Biochemist: The target is deoxyuridine 5'-triphosphate nucleotidohydrolase from Pedobacter: MKINISNSFLGLMLMLAVASCKTRKQTVKVPVNADSTATMVNKKSENLELLKSKDVGFNTLSLKGKARLEFNGKEDNASINLRMKKDEVIWLSITGFAGIEGARVRITPDSIQVLNRLQGVYLNKPFSYIYNYGSRQLNFKTLQSILLGNTISDFMSAGSDLELEAGNWVLSGKRGDLGYRLLFNTLLKTEVNNLSDLKSGQALKVTYGDYQQIDATLYPTTVAISTMSGTKKVAIDLDFSKIERNLPLDFPFNVPKKYEVLN

The starting nanobody, numbered sequentially along its chain, is: DVQLVESGGGLVQPGGSLRLSCAASESISSRGYAAWYRQGPGEQRELVAVILADGSTGYADSVKGRFTISRDNAKNMVYLLMSNLRPEDTAVYYCNRGGGGPWGQGTQVTVSS

Backbone model:
């Protein structure tokens, strides 16, 4: 088995901010009288708030597990340690054979840092670097929510369509050039998140499963991420075996002096 | 492509030591990782040790504490010092550099009383 977590993972973390798929128009609304319209809007607002109420809340979060990474048909397996401090930092350590860290990623609202230990390369860019590859609607808070299967607050508004399809809630709409369609399961947790960038044509699909209760909150322990940009296909399958909330965490990021800096 | 040549194998008694060497036929970037693999009779090739460009090392549980990987970037060499050898360490040992270059012929290590 080759240890090659380098450029594939760098591209993947950047590509999580972009999507490629044509947004479809949603269903035709049935005309109703004014009283029925006001009642439906109030019920829609209550249903949106109910969905948001199921979000994972945290100050800090540590998720440990395994990842299967596939880039253009080439598969790699790794251990993953994902750490988050709400609205401040997303930190990721990717470990291959024998506990050797192959890559480390640190994302803040202002910056993206990637340390590729397998190739001895360091990337340090402002967070806005992601916007060069996709939608400005995929900010730090959105990325945070996508990793946890949480609702995305910008999509939880009256302007989105919220419909029942075969007994499951579906939220859809667009914000600027970003189209979205989210399917919720019977526990009111996100099952599928489809994001598309209408301008670039990029798509992101995230499937969440194996929800487990920790404290009073349901956490997805499986997260399958797939994206396509042009002819490149990237897939990540995450399987978290340990989730710890609100414990003290560090987010260390030290760059060895011999690394080539990519600007 | 860069050709890798392993050497230093041989016959040794249990508890003995060997030092394996890996030389590249051409100079290659020292920023990539280097690794030693082994393949026992009827077994699949397994990773036993890795060293990163920054000097960080990792080992399979079966060899941890007994094997030491090192590199000399000036000489473009990678080494595996094997101590306290056991019969189950018997295998052909291969080195690999930079994430998937071609395999060499390997060097045989036989641990037998």
């Amino acid at each position: 088995m080759k240890i090659n977590i380098s450029n594939s993972f760098l591209g993947l973390m950047l590509m999580l901010a972009v999507a490629s798929c044509k947004t479809r128009k949603q269903t035709v609304k049935v005309p109703v009288n004014a009283d029925s319209t006001a009642t439906m809007v109030n019920k829609k607002s209550e249903n949106l708030e109910l969905l948001k109420s199921k979000d994972v809340g945290f100050n800090t979060l540590s998720l440990k597990g395994k990842a299967r990474l596939e880039f253009n048909g080439k598969e790699d397996n790794a251990s993953i340690n994902l750490r988050m401090k709400k609205d401040e930092v997303i930190w990721l350590s990717i470990t291959g054979f024998a506990g050797i860290e192959g890559a480390r990623v640190r994302i803040t609202p202002d910056s993206i840092q990637v340390l590729n230990r397998l190739q001895g390369v360091y990337l340090n860019k402002p967070f806005s670097y992601i916007y060069n590859y996709g939608s400005r609607q995929l900010n730090f808070k959105t990325l945070q929510s996508i990793l946890l299967g949480n609702t995305i607050s910008d999509f939880m508004s009256a302007g989105s369509d919220l419909e029942l399809e075969a007994g499951n809630w579906v939220l859809s709409g667009k914000r600027g050039d970003l189209g979205y369609r989210l399917l919720f399961n019977t526990l009111l947790k996100t099952e599928v998140n489809n994001l598309s960038d209408l301008k670039s044509g990029q798509a992101l699909k995230v499937t969440y499963g194996d929800y487990q209760q920790i404290d009073a909150t349901l956490y997805p322990t499986t997260v399958a991420i797939s994206t396509m940009s042009g002819t490149k296909k990237v897939a990540i399958d995450l399987d978290f075996s340990k989730i710890e909330r609100n414990l003290p965490l560090d987010f260390p990021f030290n760059v060895p002096k011999k690394y080539e800096v990519l600007n | 492509d860069v050709q890798l040549v392993e050497s230093g194998g041989g016959l040794v008694q249990p508890g003995g030591s060997l030092r394996l060497s890996c030389a590249a036929s051409e100079s290659i970037s020292s920023r990539g990782y280097a690794a030693w693999y082994r393949q026992g009779p009827g077994e699949q090739r397994e990773l036993v040790a890795v060293i990163l460009a920054d000097g960080s090392t990792g080992y399979a549980d079966s060899v941890k504490g007994r094997f030491t990987i090192s590199r000399d970037n000036a000489k473009n060499m990678v080494y595996l010092l094997m101590s306290n050898l056991r019969p189950e360490d018997t295998a052909v040992y291969y080195c690999n550099r930079g994430g998937g270059g071609p395999w060499g012929q390997g060097t045989q290590v036989t641990v037998s009383s």

Structural biologist: Every structure and binding outcome here is a prediction, with no affinity measurement behind it.

Biochemist: The first candidate is D54K, in the binder's CDR2. D54 forms a salt bridge with target R117, hydrogen-bonds to Y259 and rests against P256. What happens?

Structural biologist: Predicted binding is sharply reduced, and the model cannot place the variant reliably. Lysine probably puts a repelling positive charge beside R117, where aspartate offers a complementary one. The starting design remains the incumbent.

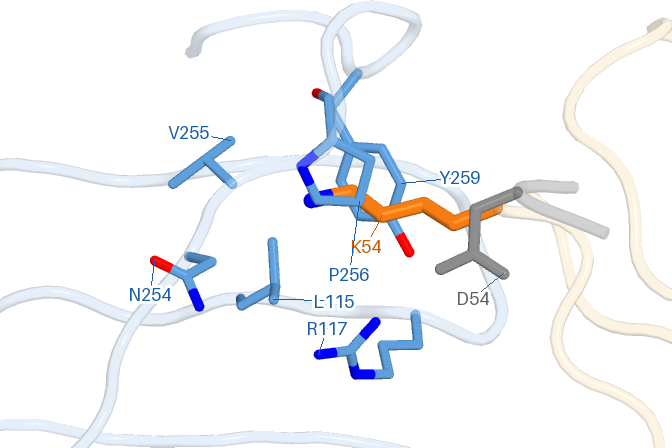
D54K laid onto the starting pose near target R117, P256 and Y259, with the old side chain gray, the new one orange and target residues blue. Only one of the repeated predictions is pictured each time, with dashes for its possible hydrogen bonds; the text counts only contacts that most of the models share.

Biochemist: What about Y33L, in CDR1? Y33 lies against target L118, and their backbones share a hydrogen bond.

Structural biologist: It is expected to hurt, and no dependable pose emerges. Leucine retains the backbone groups, so the broad aromatic ring may be what holds them in position.

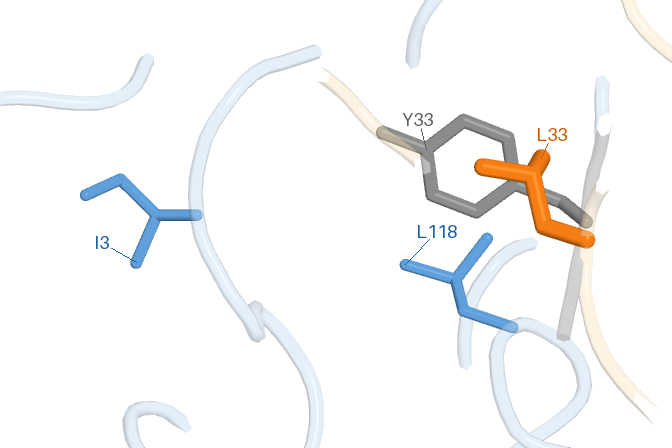
Y33L with target I3 and L118.

Biochemist: Next is A53V, in CDR2, where the alanine only grazes target K258.

Structural biologist: Predicted binding is improved. Valine sits against target G120, and its extra methyl groups plausibly fill space that alanine leaves empty. This candidate becomes the incumbent.

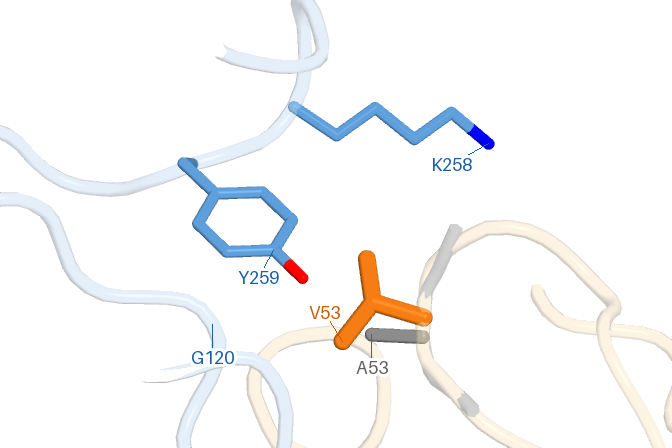
A53V with target G120, K258 and Y259.

Biochemist: And T57E? This CDR2 threonine makes slight contact with target I100.

Structural biologist: The prediction hardly moves. Glutamate has the same marginal contact, and its charge apparently finds no useful partner. We keep threonine.

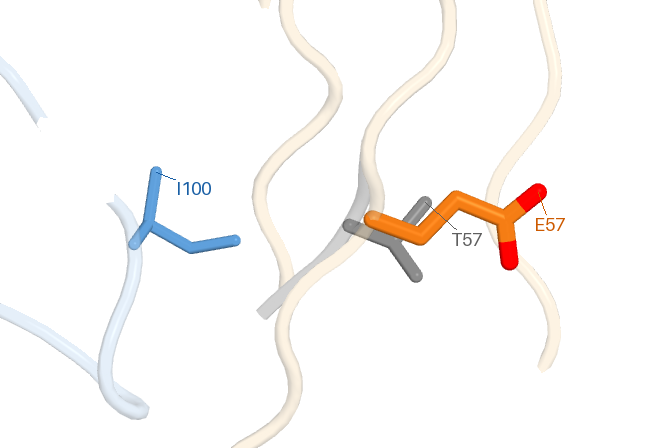
T57E with target I100.

Biochemist: Its neighbor G58 brushes target F97, A98 and I100. How does G58R fare?

Structural biologist: It is far less likely to bind, by the model, which settles on no trustworthy arrangement. A long, charged side chain may crowd that hydrophobic patch, or the backbone may need glycine's flexibility.

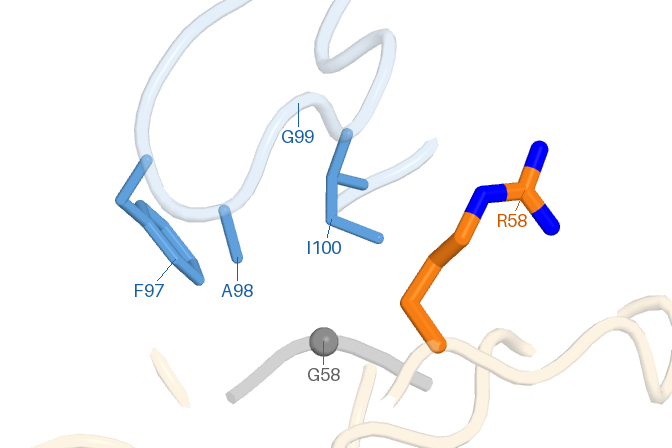
G58R with target F97, A98, G99 and I100.

Biochemist: Then comes L52N, also in CDR2. The leucine presses against target I100.

Structural biologist: Predicted binding falls steeply, leaving the pose uncertain. Asparagine is close to leucine in size but polar, so it probably makes a poor partner for the hydrocarbon side chain of I100.

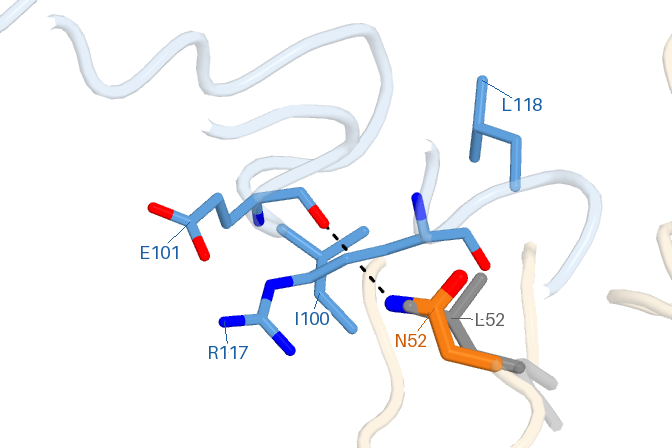
L52N with target I100, E101, R117 and L118.

Biochemist: What if that leucine against target I100 becomes its isomer, with L52I?

Structural biologist: That is expected to hurt, though less severely. Isoleucine still lies against I100, so the contact alone does not explain the loss. Branching nearer the backbone may fit less well, suggesting that shape matters alongside hydrophobicity. Leucine stays.

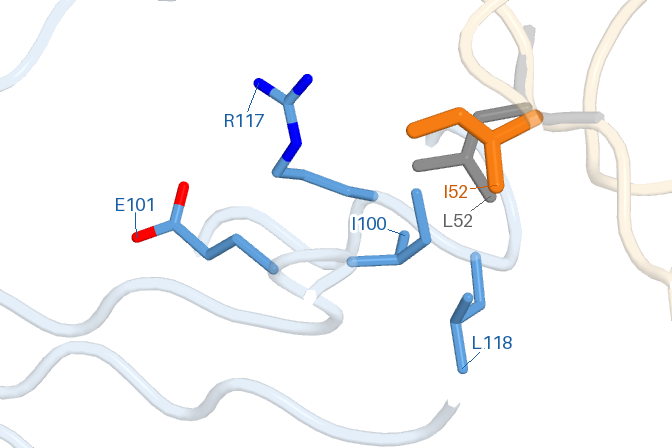
L52I with target I100, E101, R117 and L118.

Biochemist: In CDR1, G32 lightly touches target L118 and Q119. What does G32T do?

Structural biologist: Predicted binding is reduced. Threonine skims the same residues, while binder V50 gains contact with target I100. Those contacts offer no clear cause, though a side chain here might disturb the loop beside Y33.

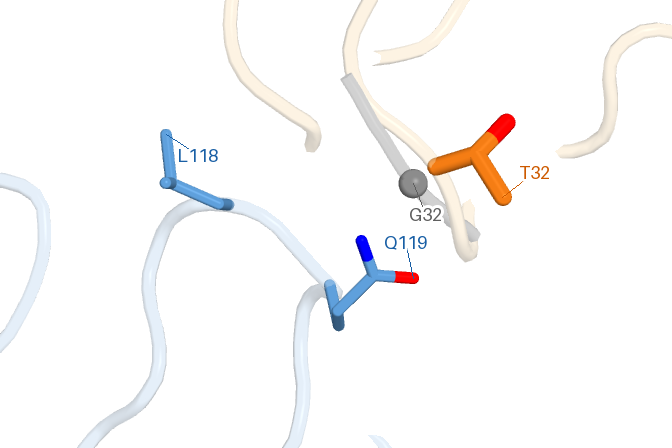
G32T with target L118 and Q119.

Biochemist: And G32F, putting an aromatic ring in place of that glycine at the edge of target L118 and Q119?

Structural biologist: It too is less likely to bind, by the model. Despite its size, phenylalanine makes only the same faint contacts. With two such different replacements losing ground, glycine's backbone freedom may be what counts, and we retain it.

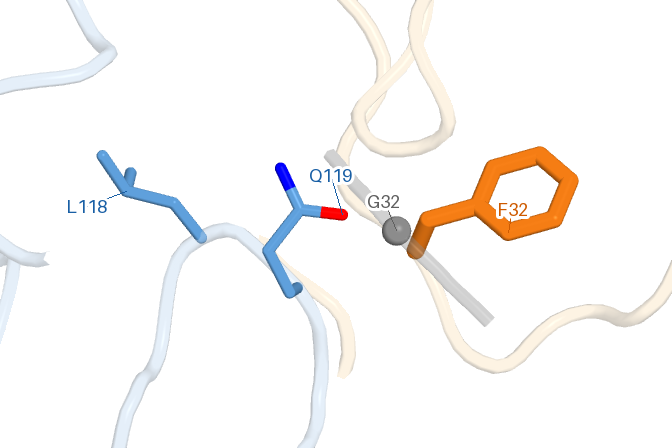
G32F with target L118 and Q119.

Biochemist: L52G removes the binder side chain that meets target I100. What is the result?

Structural biologist: It is expected to hurt badly, and the model gives no convincing placement. Glycine presumably leaves a gap where leucine buries hydrophobic surface.

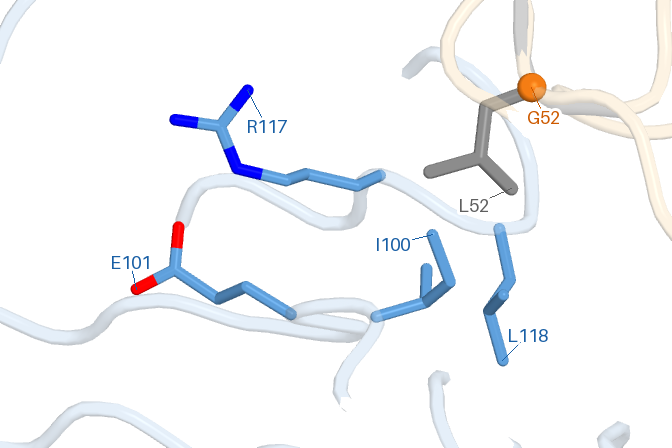
L52G laid onto the incumbent's pose near target I100, E101, R117 and L118.

Biochemist: In CDR3, G98 just reaches target Q119. How about G98N?

Structural biologist: Predicted binding is essentially unchanged. Asparagine also only grazes Q119, so its amide seems to add little. The incumbent still carries A53V alone.

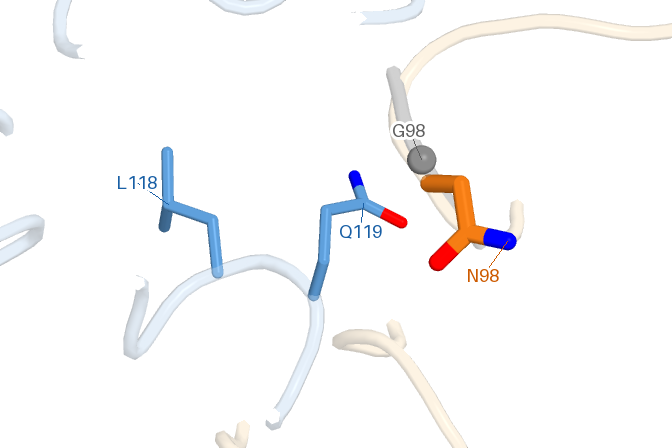
G98N with target L118 and Q119.

Biochemist: R31Q removes a charge from CDR1, where the arginine forms a salt bridge with target E260. Does that matter?

Structural biologist: The model rates it about the same. The salt bridge is gone, and glutamine has only glancing contact with target Q119 and E260. Perhaps that ion pair is exposed enough for water to compete with it. We keep arginine.

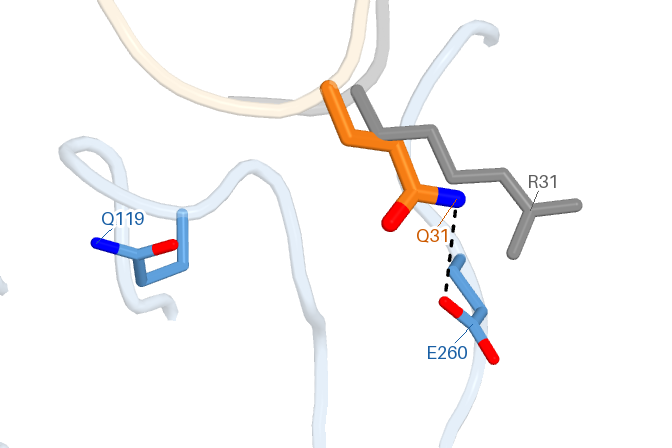
R31Q with target Q119 and E260.

Biochemist: Now V50L, in CDR2, where valine rests on target F97.

Structural biologist: This replacement is expected to help. Leucine has the same partner, but its longer reach may give a snugger fit against the aromatic ring. V50L joins A53V in the incumbent.

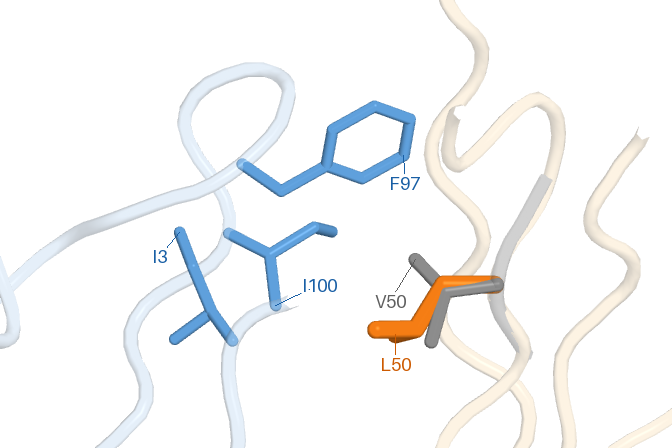
V50L with target I3, F97 and I100.

Biochemist: In that background, binder L52 contacts target I100, R117 and L118. What does L52G do here?

Structural biologist: Predicted binding again drops heavily. Glycine holds no lasting contact, and the pose shifts. Binder Y33 now meets target I100, while V53 loses its packing against target Y259 and D54 loses its salt bridge with target R117. L52 therefore seems to position its neighbors as well, and it stays.

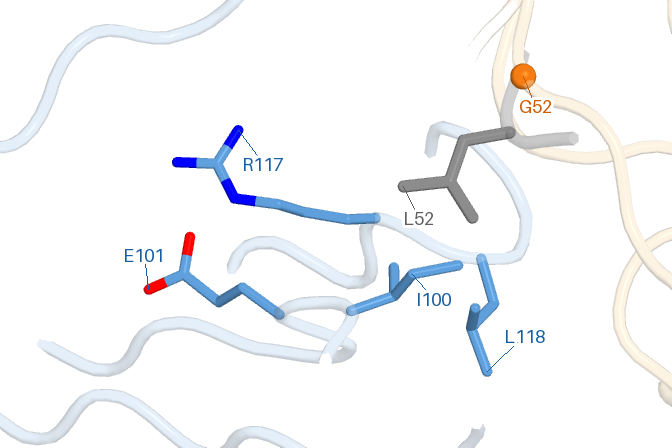
L52G in the V50L+A53V background, with target I100, E101, R117 and L118.

Biochemist: What about S56K? This CDR2 serine has no consistent contact with the target.

Structural biologist: The candidate is more likely to bind, by the model, and becomes the incumbent. Lysine reaches target I100. Since that partner is nonpolar, the gain probably comes from lysine's hydrocarbon stem rather than its charge.

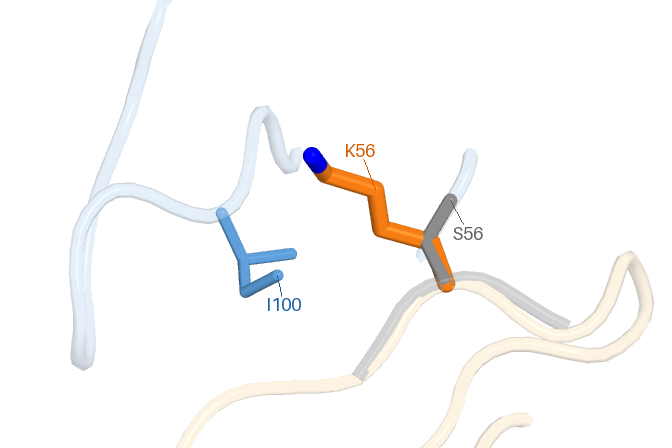
S56K with target I100.

Biochemist: Which design comes out best overall?

Structural biologist: V50L+A53V+S56K, which has a confidently modelled interface and is predicted to bind far better than the start. Its sequence is: DVQLVESGGGLVQPGGSLRLSCAASESISSRGYAAWYRQGPGEQRELVALILVDGKTGYADSVKGRFTISRDNAKNMVYLLMSNLRPEDTAVYYCNRGGGGPWGQGTQVTVSS

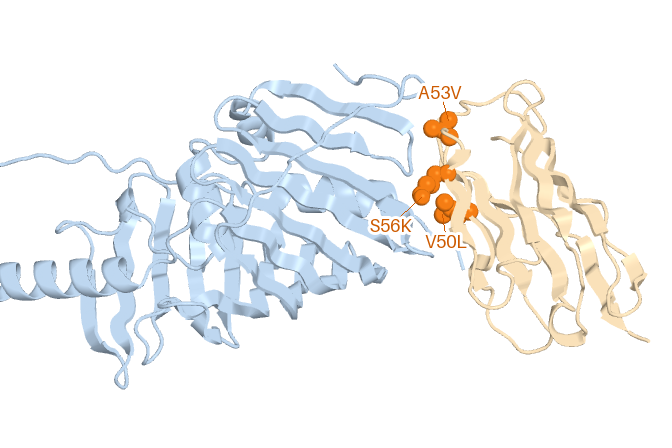
The whole final complex, with the target pale blue, the binder pale orange and the side chains changed by V50L+A53V+S56K as orange spheres.

Biochemist: So what does this target want from a binder?

Structural biologist: The predictions favor close hydrophobic cover over target F97 and I100. Binder L50 contacts both, framework L47 and A60 meet F97, and the long side chain of K56 reaches I100. Position 52 favors leucine, which spans target I100, R117 and L118.

Around that core, the model prefers aspartate at 54 to pair with target R117, valine over alanine at 53 against target K258 and Y259, and tyrosine over leucine at 33 beside target L118. Binder R31 pairs with target E260, and the backbone of binder G98 hydrogen-bonds to target Q119, but those positions tolerate glutamine and asparagine respectively, as 57 tolerates glutamate.

The predictions argue against a positive charge at 54, a polar, missing or differently branched side chain at 52, and added bulk at binder G32 or G58, even though both glycines make only light contact.